The binder covered the exposed edge of a β-sheet and the neighboring helices in a fragment of 15-hydroxyprostaglandin dehydrogenase (NAD) from leotiomyceta. This surface offered backbone groups for strand pairing, flanked by largely nonpolar side chains. All structures and outcomes below came from a structural model and remain plausible but untested predictions.

Target sequence: MDQPVAIVTGAASGIGLAVSKHLLTRGFRVVMGDVNEAEGRRLQGELGPATLFVHVDVSRYDDQLRLFSTAVEWGGRLDFLAANAGIDDRQSLY

Starting binder sequence: SSAQLFVMYRAPDPDEEAADDGDVSEDELEDLQEMLEGASEEERIAIGIVFTQAEIFRRTVKKQREREQ

Here is the predicted structure of the unmutated complex.
């Protein structure tokens, strides 16, 4: 209820991961959206209970809708979005 | 070459909500057009993805606050 909630896309590597870690140090609960399921699940275990990994392909609209609805269901609020898209980000995810 | 688009959006404070109706401002449209100018196909796809996320974000925050009262 009291902790702010952020969604970060492209969160399993690169700048998305760095931003996710920073938000956690600032007391956020972080929803990490990424296509790389194995790495996302590993990071969720490593980073602790203030993280939730959601397997999403951001090029798919239905995946994006599910990401945001899942985040609100889990966090009870939504305060911040770090929107991350790019070819290098996609290559890093596959 | 490739491009990375990274944008951060904060939900408005409650006293700011009356000014934020979710409409795209003239400044935002100008910024969007500058980003699209000369953009490759891959860059335009990335811009579209980020815009979609921002739109869903704004609607989600608004909907959540309406449910809270």
């Amino acid at each position: 209820m009291d902790q702010p909630v952020a969604i970060v896309t492209g969160a399993a590597s690169g700048i998305g991961l760095a931003v996710s870690k920073h938000l956690l140090t600032r007391g956020f609960r972080v929803v990490m959206g990424d296509v790389n399921e194995a790495e996302g699940r590993r990071l969720q275990g490593e980073l602790g209970p203030a993280t939730l990994f959601v397997h999403v392909d951001v090029s798919r609209y239905d995946d994006q809708l599910r990401l945001f609805s899942t985040a609100v269901e889990w966090g009870g609020r939504l305060d911040f979005l770090a929107a991350n898209a790019g070819i290098d980000d996609r290559q890093s995810l596959y | 070459s490739s491009a990375q688009l990274f944008v951060m959006y904060r939900a408005p404070d409650p006293d700011e909500e009356a000014a934020d109706d979710g409409d795209v401002s003239e400044d935002e449209l100008e910024d969007l057009q500058e980003m699209l100018e000369g953009a490759s196909e891959e860059e335009r796809i990335a811009i579209g993805i980020v815009f979609t996320q921002a739109e869903i974000f704004r609607r989600t925050v608004k909907k959540q606050r309406e449910r809270e009262q």

In the 69-residue starting minibinder, the first strand and the adjoining loop formed backbone hydrogen bonds with the target segment from Asp79 to Ile87. The binder's third helix lay against the same segment and the target helix bearing Tyr61, Gln64, Leu65 and Phe68. Each variant was built on, and compared with, the best design up to that point, called the working design. All mutations were in the binder.

Ala46→Val was favored by the calculation. On the third helix, alanine had touched only target Ala85, whereas valine also reached Gly86 and Ile87. The branched side chain probably filled space left open above the small residues of this target strand. The variant became the working design.

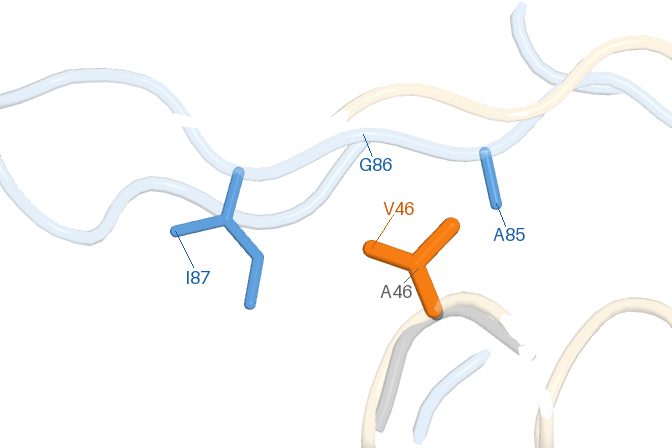
Ala46→Val beside target Ala85, Gly86 and Ile87, with the old side chain in gray, the new one in orange and target residues in blue. In every panel, a dashed line is a polar contact in that particular model; the text goes by what most predictions agree on, which may be fewer bonds.

With Phe6→Tyr + Ile49→Met, the modelled interface deteriorated. On the strand, tyrosine kept phenylalanine's contacts with target Ile15, Val19, Ala82 and Asn84, but brought a hydroxyl into mostly nonpolar surroundings. On the helix, methionine exchanged target Leu93 for Ser59, and binder Gln53 lost its hydrogen bond to target Gln64. Either mutation could have been responsible, and neither was kept.

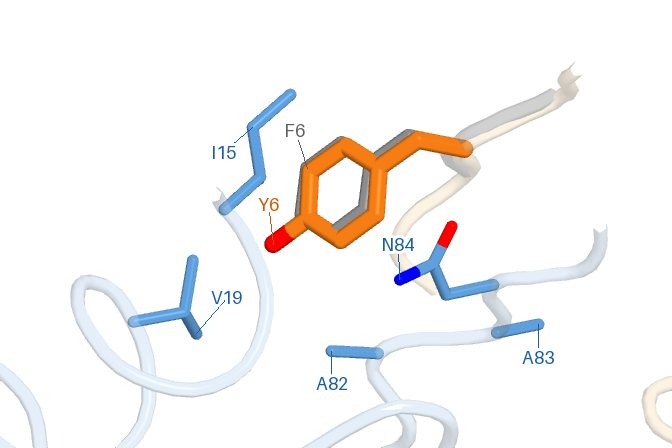
Phe6→Tyr with target Ile15, Val19, Ala82 and Asn84.

Thr60→Ile left the modelled interface about as good as before. Isoleucine added target Phe68 and Val72 to threonine's contact with Leu78. However, binder Phe57 lost target Phe68, binder Val61 lost Leu78, and binder Gln64 lost its hydrogen bond to the Gly76 backbone. The gains and losses may have cancelled, and threonine was retained.

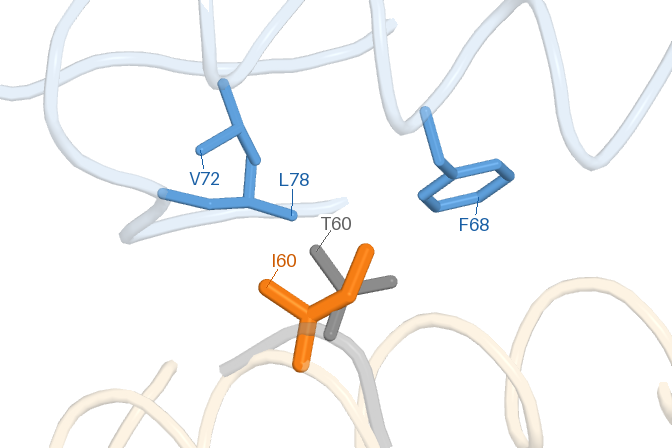
Thr60→Ile with target Phe68, Val72 and Leu78.

Val50→Phe + Phe57→Val was strongly disfavored by the calculation, which could not place the binder reliably. Val50 had rested on target Ala83, while Phe57 had lain among Phe68 and the stretch from Leu78 to Leu81. The exchange plausibly crowded the first helical site and hollowed out the second, although the two effects could not be separated.

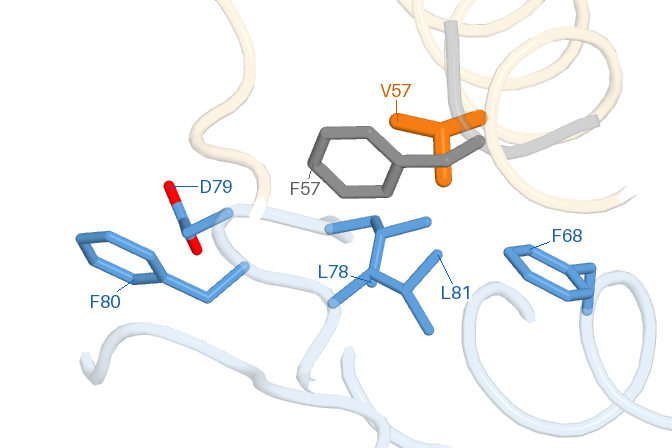
Phe57→Val with target Phe68, Leu78, Asp79, Phe80 and Leu81.

For Val7→Leu + Arg10→Tyr, the calculation showed no clear preference. Strand position 7 kept its backbone hydrogen bond to target Ala83, an interaction that needs no particular side chain. Tyrosine settled against target Phe80, which arginine had only grazed, but binder Met8 lost contact with Ala82. The pair was not adopted.

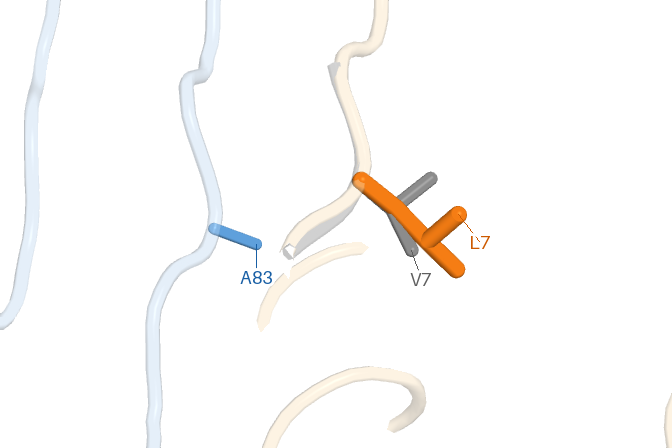
Val7→Leu beside target Ala83.

Ala3→Val was likewise neutral. Both residues paired with target Ile87 through the backbone, and the larger side chain found no new partner. Nearby, binder Ser2 gained a hydrogen bond to target Asp89 while binder Gln4 lost contact with Gly86. Alanine stayed.

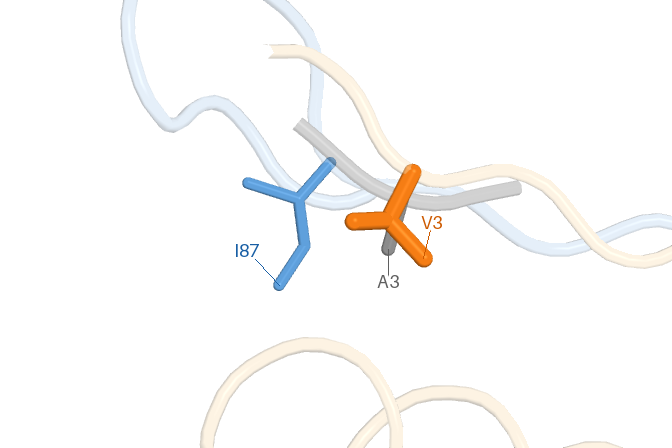
Ala3→Val beside target Ile87.

After Leu29→Ile, the modelled interface was essentially unchanged. This position in the binder's second helix had no persistent contact with the target in either form, so an exchange of similar nonpolar residues had little to act on.

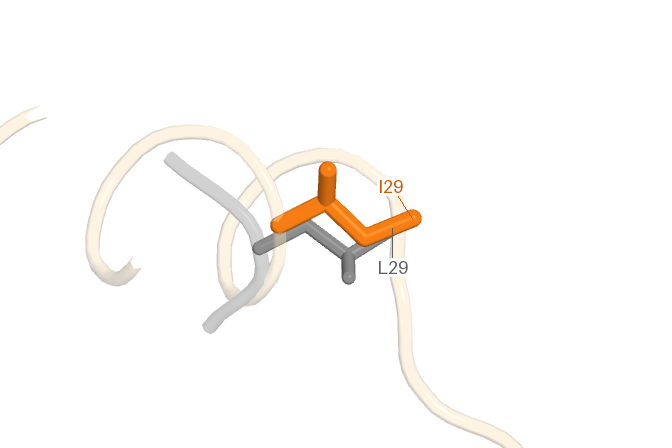
Leu29→Ile, with no target residue near enough to be drawn.

The calculation disfavored Ser1→Gly + Phe57→Leu. At the binder's N-terminus, a backbone hydrogen bond moved from target Asp89 to Gln91. Leucine at 57 still met target Phe68, Leu78 and Leu81 but no longer reached Asp79 or Phe80, and binder Thr60 lost Leu78. Incomplete filling of the site occupied by the aromatic ring was a likely cause, though it was not tested alone.

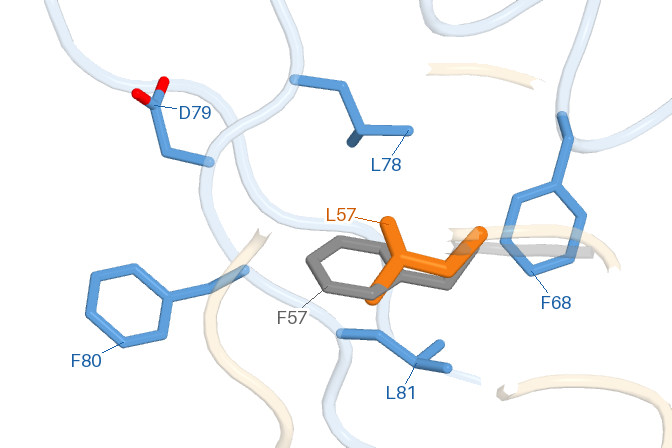
Phe57→Leu with target Phe68, Leu78, Asp79, Phe80 and Leu81.

Phe6→Ser + Ile56→Phe caused the modelled interface to deteriorate. Serine hydrogen-bonded to target Asn84 but gave up the nonpolar contacts with Ile15, Val19 and Ala82, although binder Met8 now reached Val19. Phenylalanine at 56 touched the same target helix residues as isoleucine, yet the hydrogen bonds from binder Gln53 and Arg59 to that helix disappeared. Lost burial on the strand, added bulk on the helix, or both may have mattered.

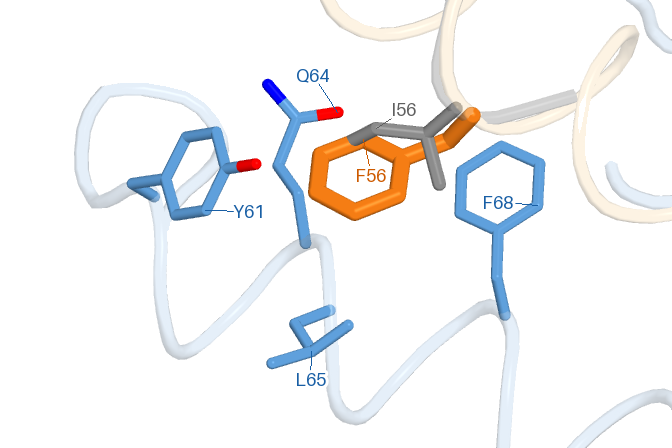
Ile56→Phe with target Tyr61, Gln64, Leu65 and Phe68.

Arg59→Gly + Glu68→Leu was neither favored nor disfavored. Glycine removed the arginine's hydrogen bond to target Tyr61, and leucine lost the glutamate's marginal contact with Gly76. Both interactions near the end of the binder helix appeared dispensable, although new hydrogen bonds between binder Ser2 and target Ile87 may have compensated. The working design was kept.

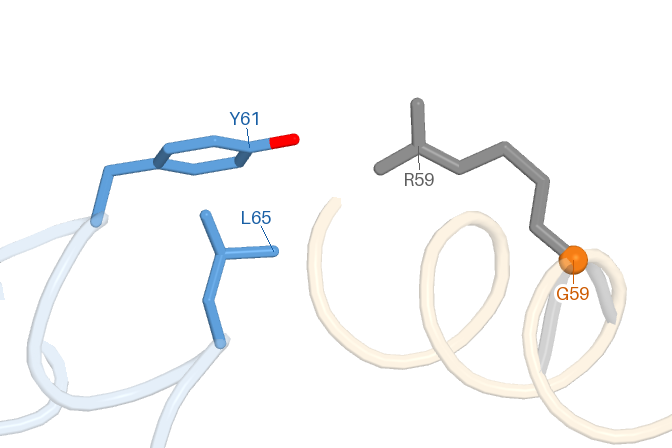
Arg59→Gly near target Tyr61 and Leu65.

Arg10→Lys + Gln64→Met made no appreciable difference to the modelled interface. Lysine preserved the positive charge on the strand and lay against target Phe80. Methionine at binder position 64 replaced the hydrogen bond to the target Gly76 backbone with packing against Val72 and Arg77. This rim position seemed to accept either kind of interaction, and neither mutation was carried forward.

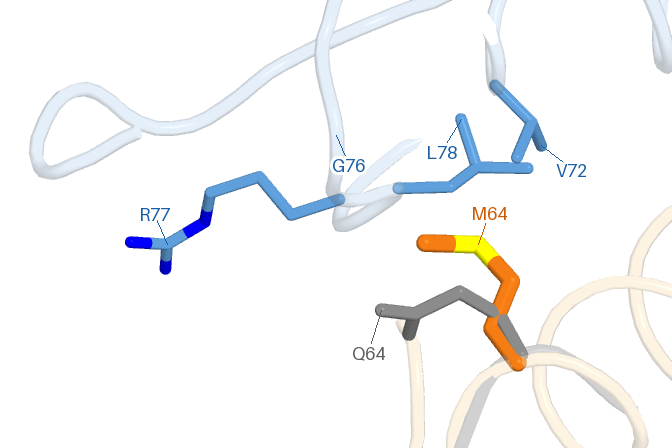
Binder Gln64→Met with target Val72, Gly76, Arg77 and Leu78.

On introducing Gln53→Pro, the modelled interface deteriorated sharply, and no dependable arrangement of the complex emerged. Glutamine had hydrogen-bonded to target Thr9 and Gln64 and rested against Ala83. Proline could supply neither hydrogen bond and, lacking a backbone amide hydrogen, probably also distorted the middle of the contact helix.

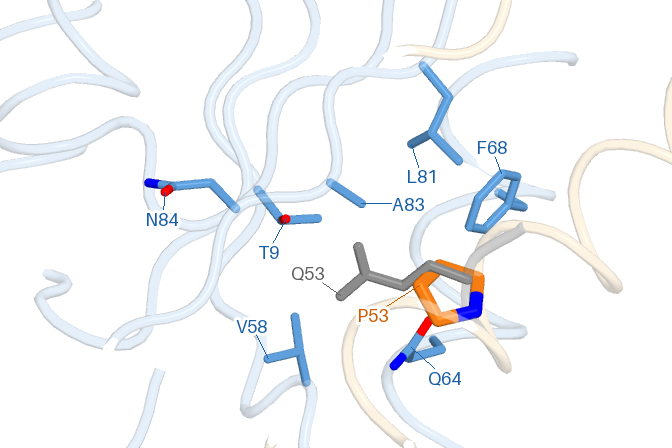
Gln53→Pro with target Thr9, Gln64, Phe68, Leu81 and Ala83.

The calculation was indifferent to Ser1→Ala. The terminal backbone hydrogen bond to target Asp89 gave way to glancing contacts with Ile87, Asp88 and Asp89. Chain ends are often mobile, which may explain why this bond counted for little. Serine remained.

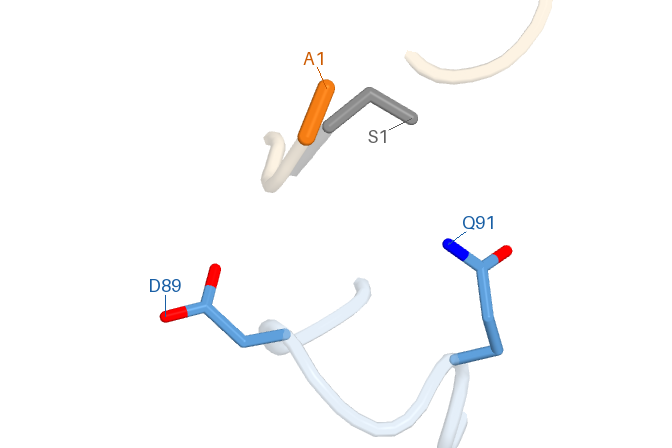
Ser1→Ala near target Asp89 and Gln91.

Leu5→Phe + Val7→Ala also had a neutral outcome. The backbone hydrogen bonds to target Ala85 and Ala83 persisted although one side chain grew and the other shrank. These strand positions appeared to serve the interface mainly through their main chain, and the pair was set aside.

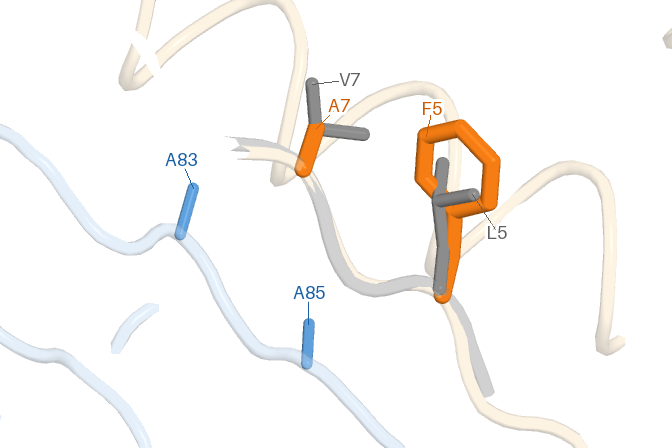
Leu5→Phe + Val7→Ala beside target Ala83 and Ala85.

Val50→Trp was heavily disfavored by the calculation. Despite its size, tryptophan only brushed target Ala83, on which valine had sat, and binder Gln53 lost its hydrogen bond to target Gln64. The space between helix and sheet was probably too narrow for a large ring, consistent with the earlier variant containing phenylalanine here.

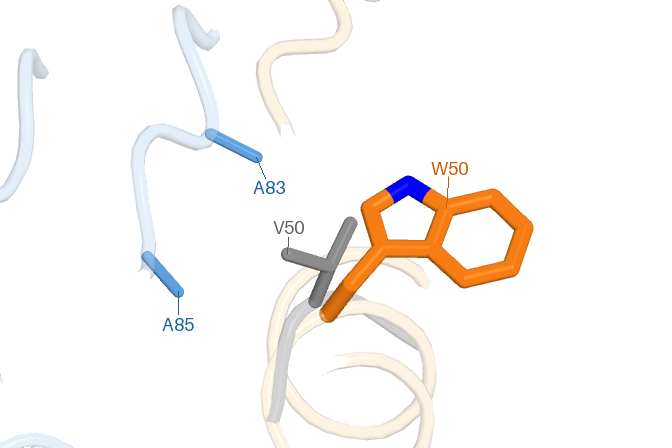
Val50→Trp with target Ala83 and Ala85.

The modelled interface deteriorated with Ile56→Gln. Glutamine formed a hydrogen bond to target Tyr61 and still touched Phe68, but lost isoleucine's contacts with target Gln64 and Leu65. The hydrogen bond from binder Gln53 to target Gln64 was also replaced by one involving the backbone. A new polar interaction apparently did not repay the loss of nonpolar packing on this helix face.

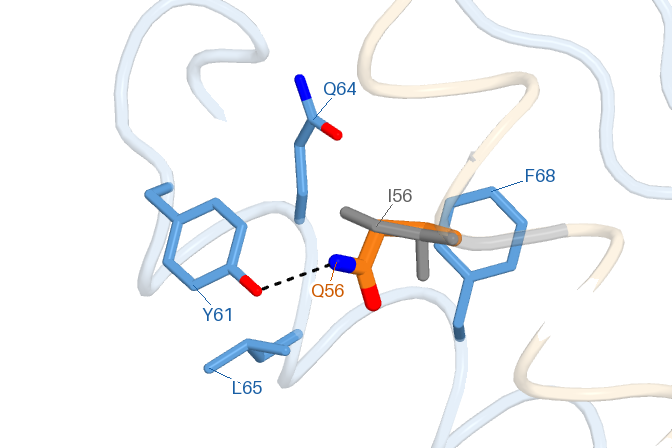
Ile56→Gln with target Tyr61, Gln64, Leu65 and Phe68.

Phe6→Trp + Ala11→Val was markedly disfavored. Tryptophan retained target Ile15, Val19 and Asn84 but lost Ala82, while valine in the loop reproduced alanine's interactions with Asp79. Binder Val61 and Gln64 also lost their hold on target Leu78 and Gly76. Added bulk at either site may have shifted the binder, but the contacts did not fully explain so large a decline.

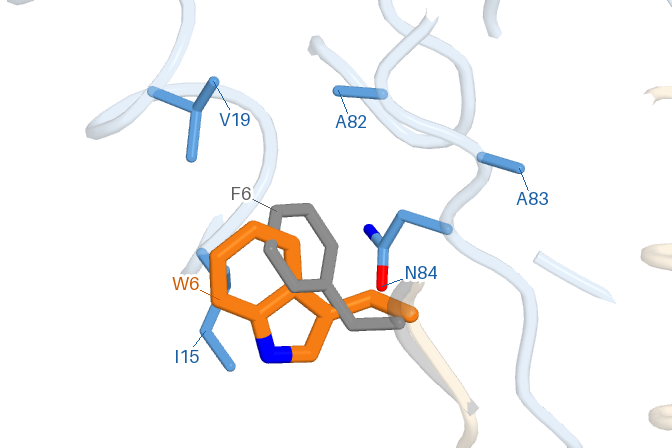
Phe6→Trp with target Ile15, Val19, Ala82 and Asn84.

With Phe6→Leu + Val7→Lys, the modelled interface improved. Leucine kept target Ile15, Ala82 and Asn84, leaving Val19 to binder Met8, and lysine preserved the backbone hydrogen bond to Ala83. A smaller residue that was still nonpolar may have fitted better between the target's strand and helix, but a contribution from lysine could not be excluded. Both mutations entered the working design.

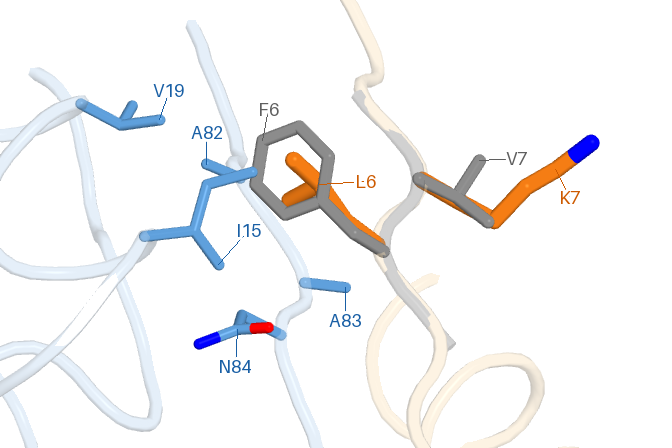
Phe6→Leu + Val7→Lys with target Ile15, Val19, Ala82, Ala83 and Asn84.

Glu42→Asp left the modelled interface much as it was. The shorter acidic side chain on the third helix still touched target Ile87, suggesting that length mattered little here. Glutamate was retained.

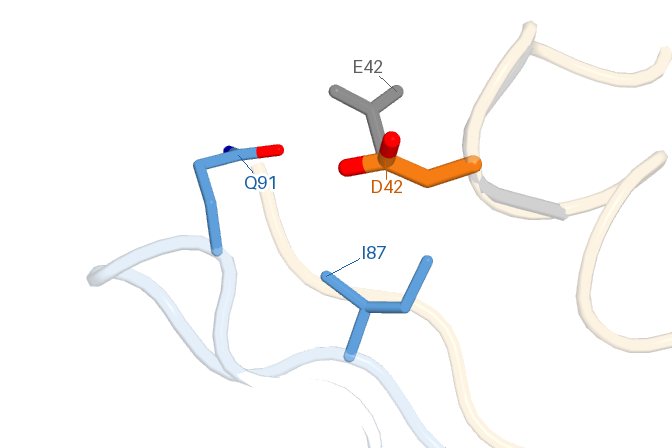
Glu42→Asp near target Ile87 and Gln91.

The best design overall carried Phe6→Leu + Val7→Lys + Ala46→Val. The calculation strongly favored it over the starting binder and predicted its interface with confidence.

Final binder sequence: SSAQLLKMYRAPDPDEEAADDGDVSEDELEDLQEMLEGASEEERIVIGIVFTQAEIFRRTVKKQREREQ

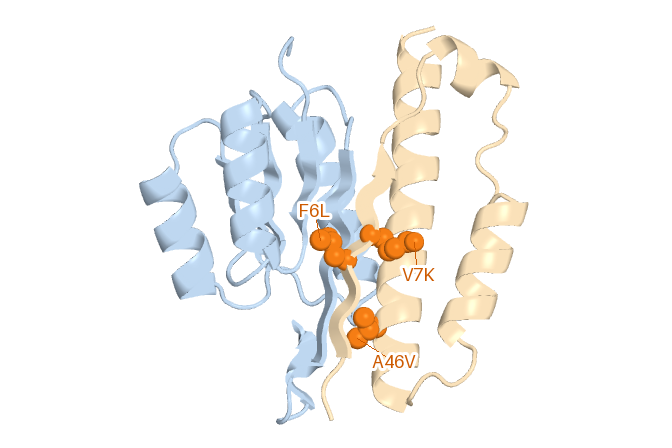
The final complex, with the target in pale blue, the binder in pale orange and side chains that differ from the start as orange spheres.

Taken together, the predictions favored a binder that extended the target's sheet through backbone hydrogen bonds at positions 3, 5, 7, 9 and 11. Side chains at 3, 5 and 7 tolerated substitution. Position 6, facing target Ile15 and Ala82, appeared best served by a medium-sized nonpolar residue, with Met8 covering Val19. Variants containing serine, tyrosine or tryptophan at 6 were disfavored, although each carried a second mutation.

On the helix, the predictions favored compact branched residues at 46 and 50 over the target's small strand residues, glutamine at 53 for target Thr9 and Gln64, and isoleucine at 56 against the target helix. Isoleucine at 49 and phenylalanine at 57 were also worth retaining, on the weaker evidence of paired mutations. The clearest changes to avoid were a large ring at 50, proline at 53 and polar glutamine at 56. Mutations at the N-terminus and the rim of the interface offered little predicted benefit.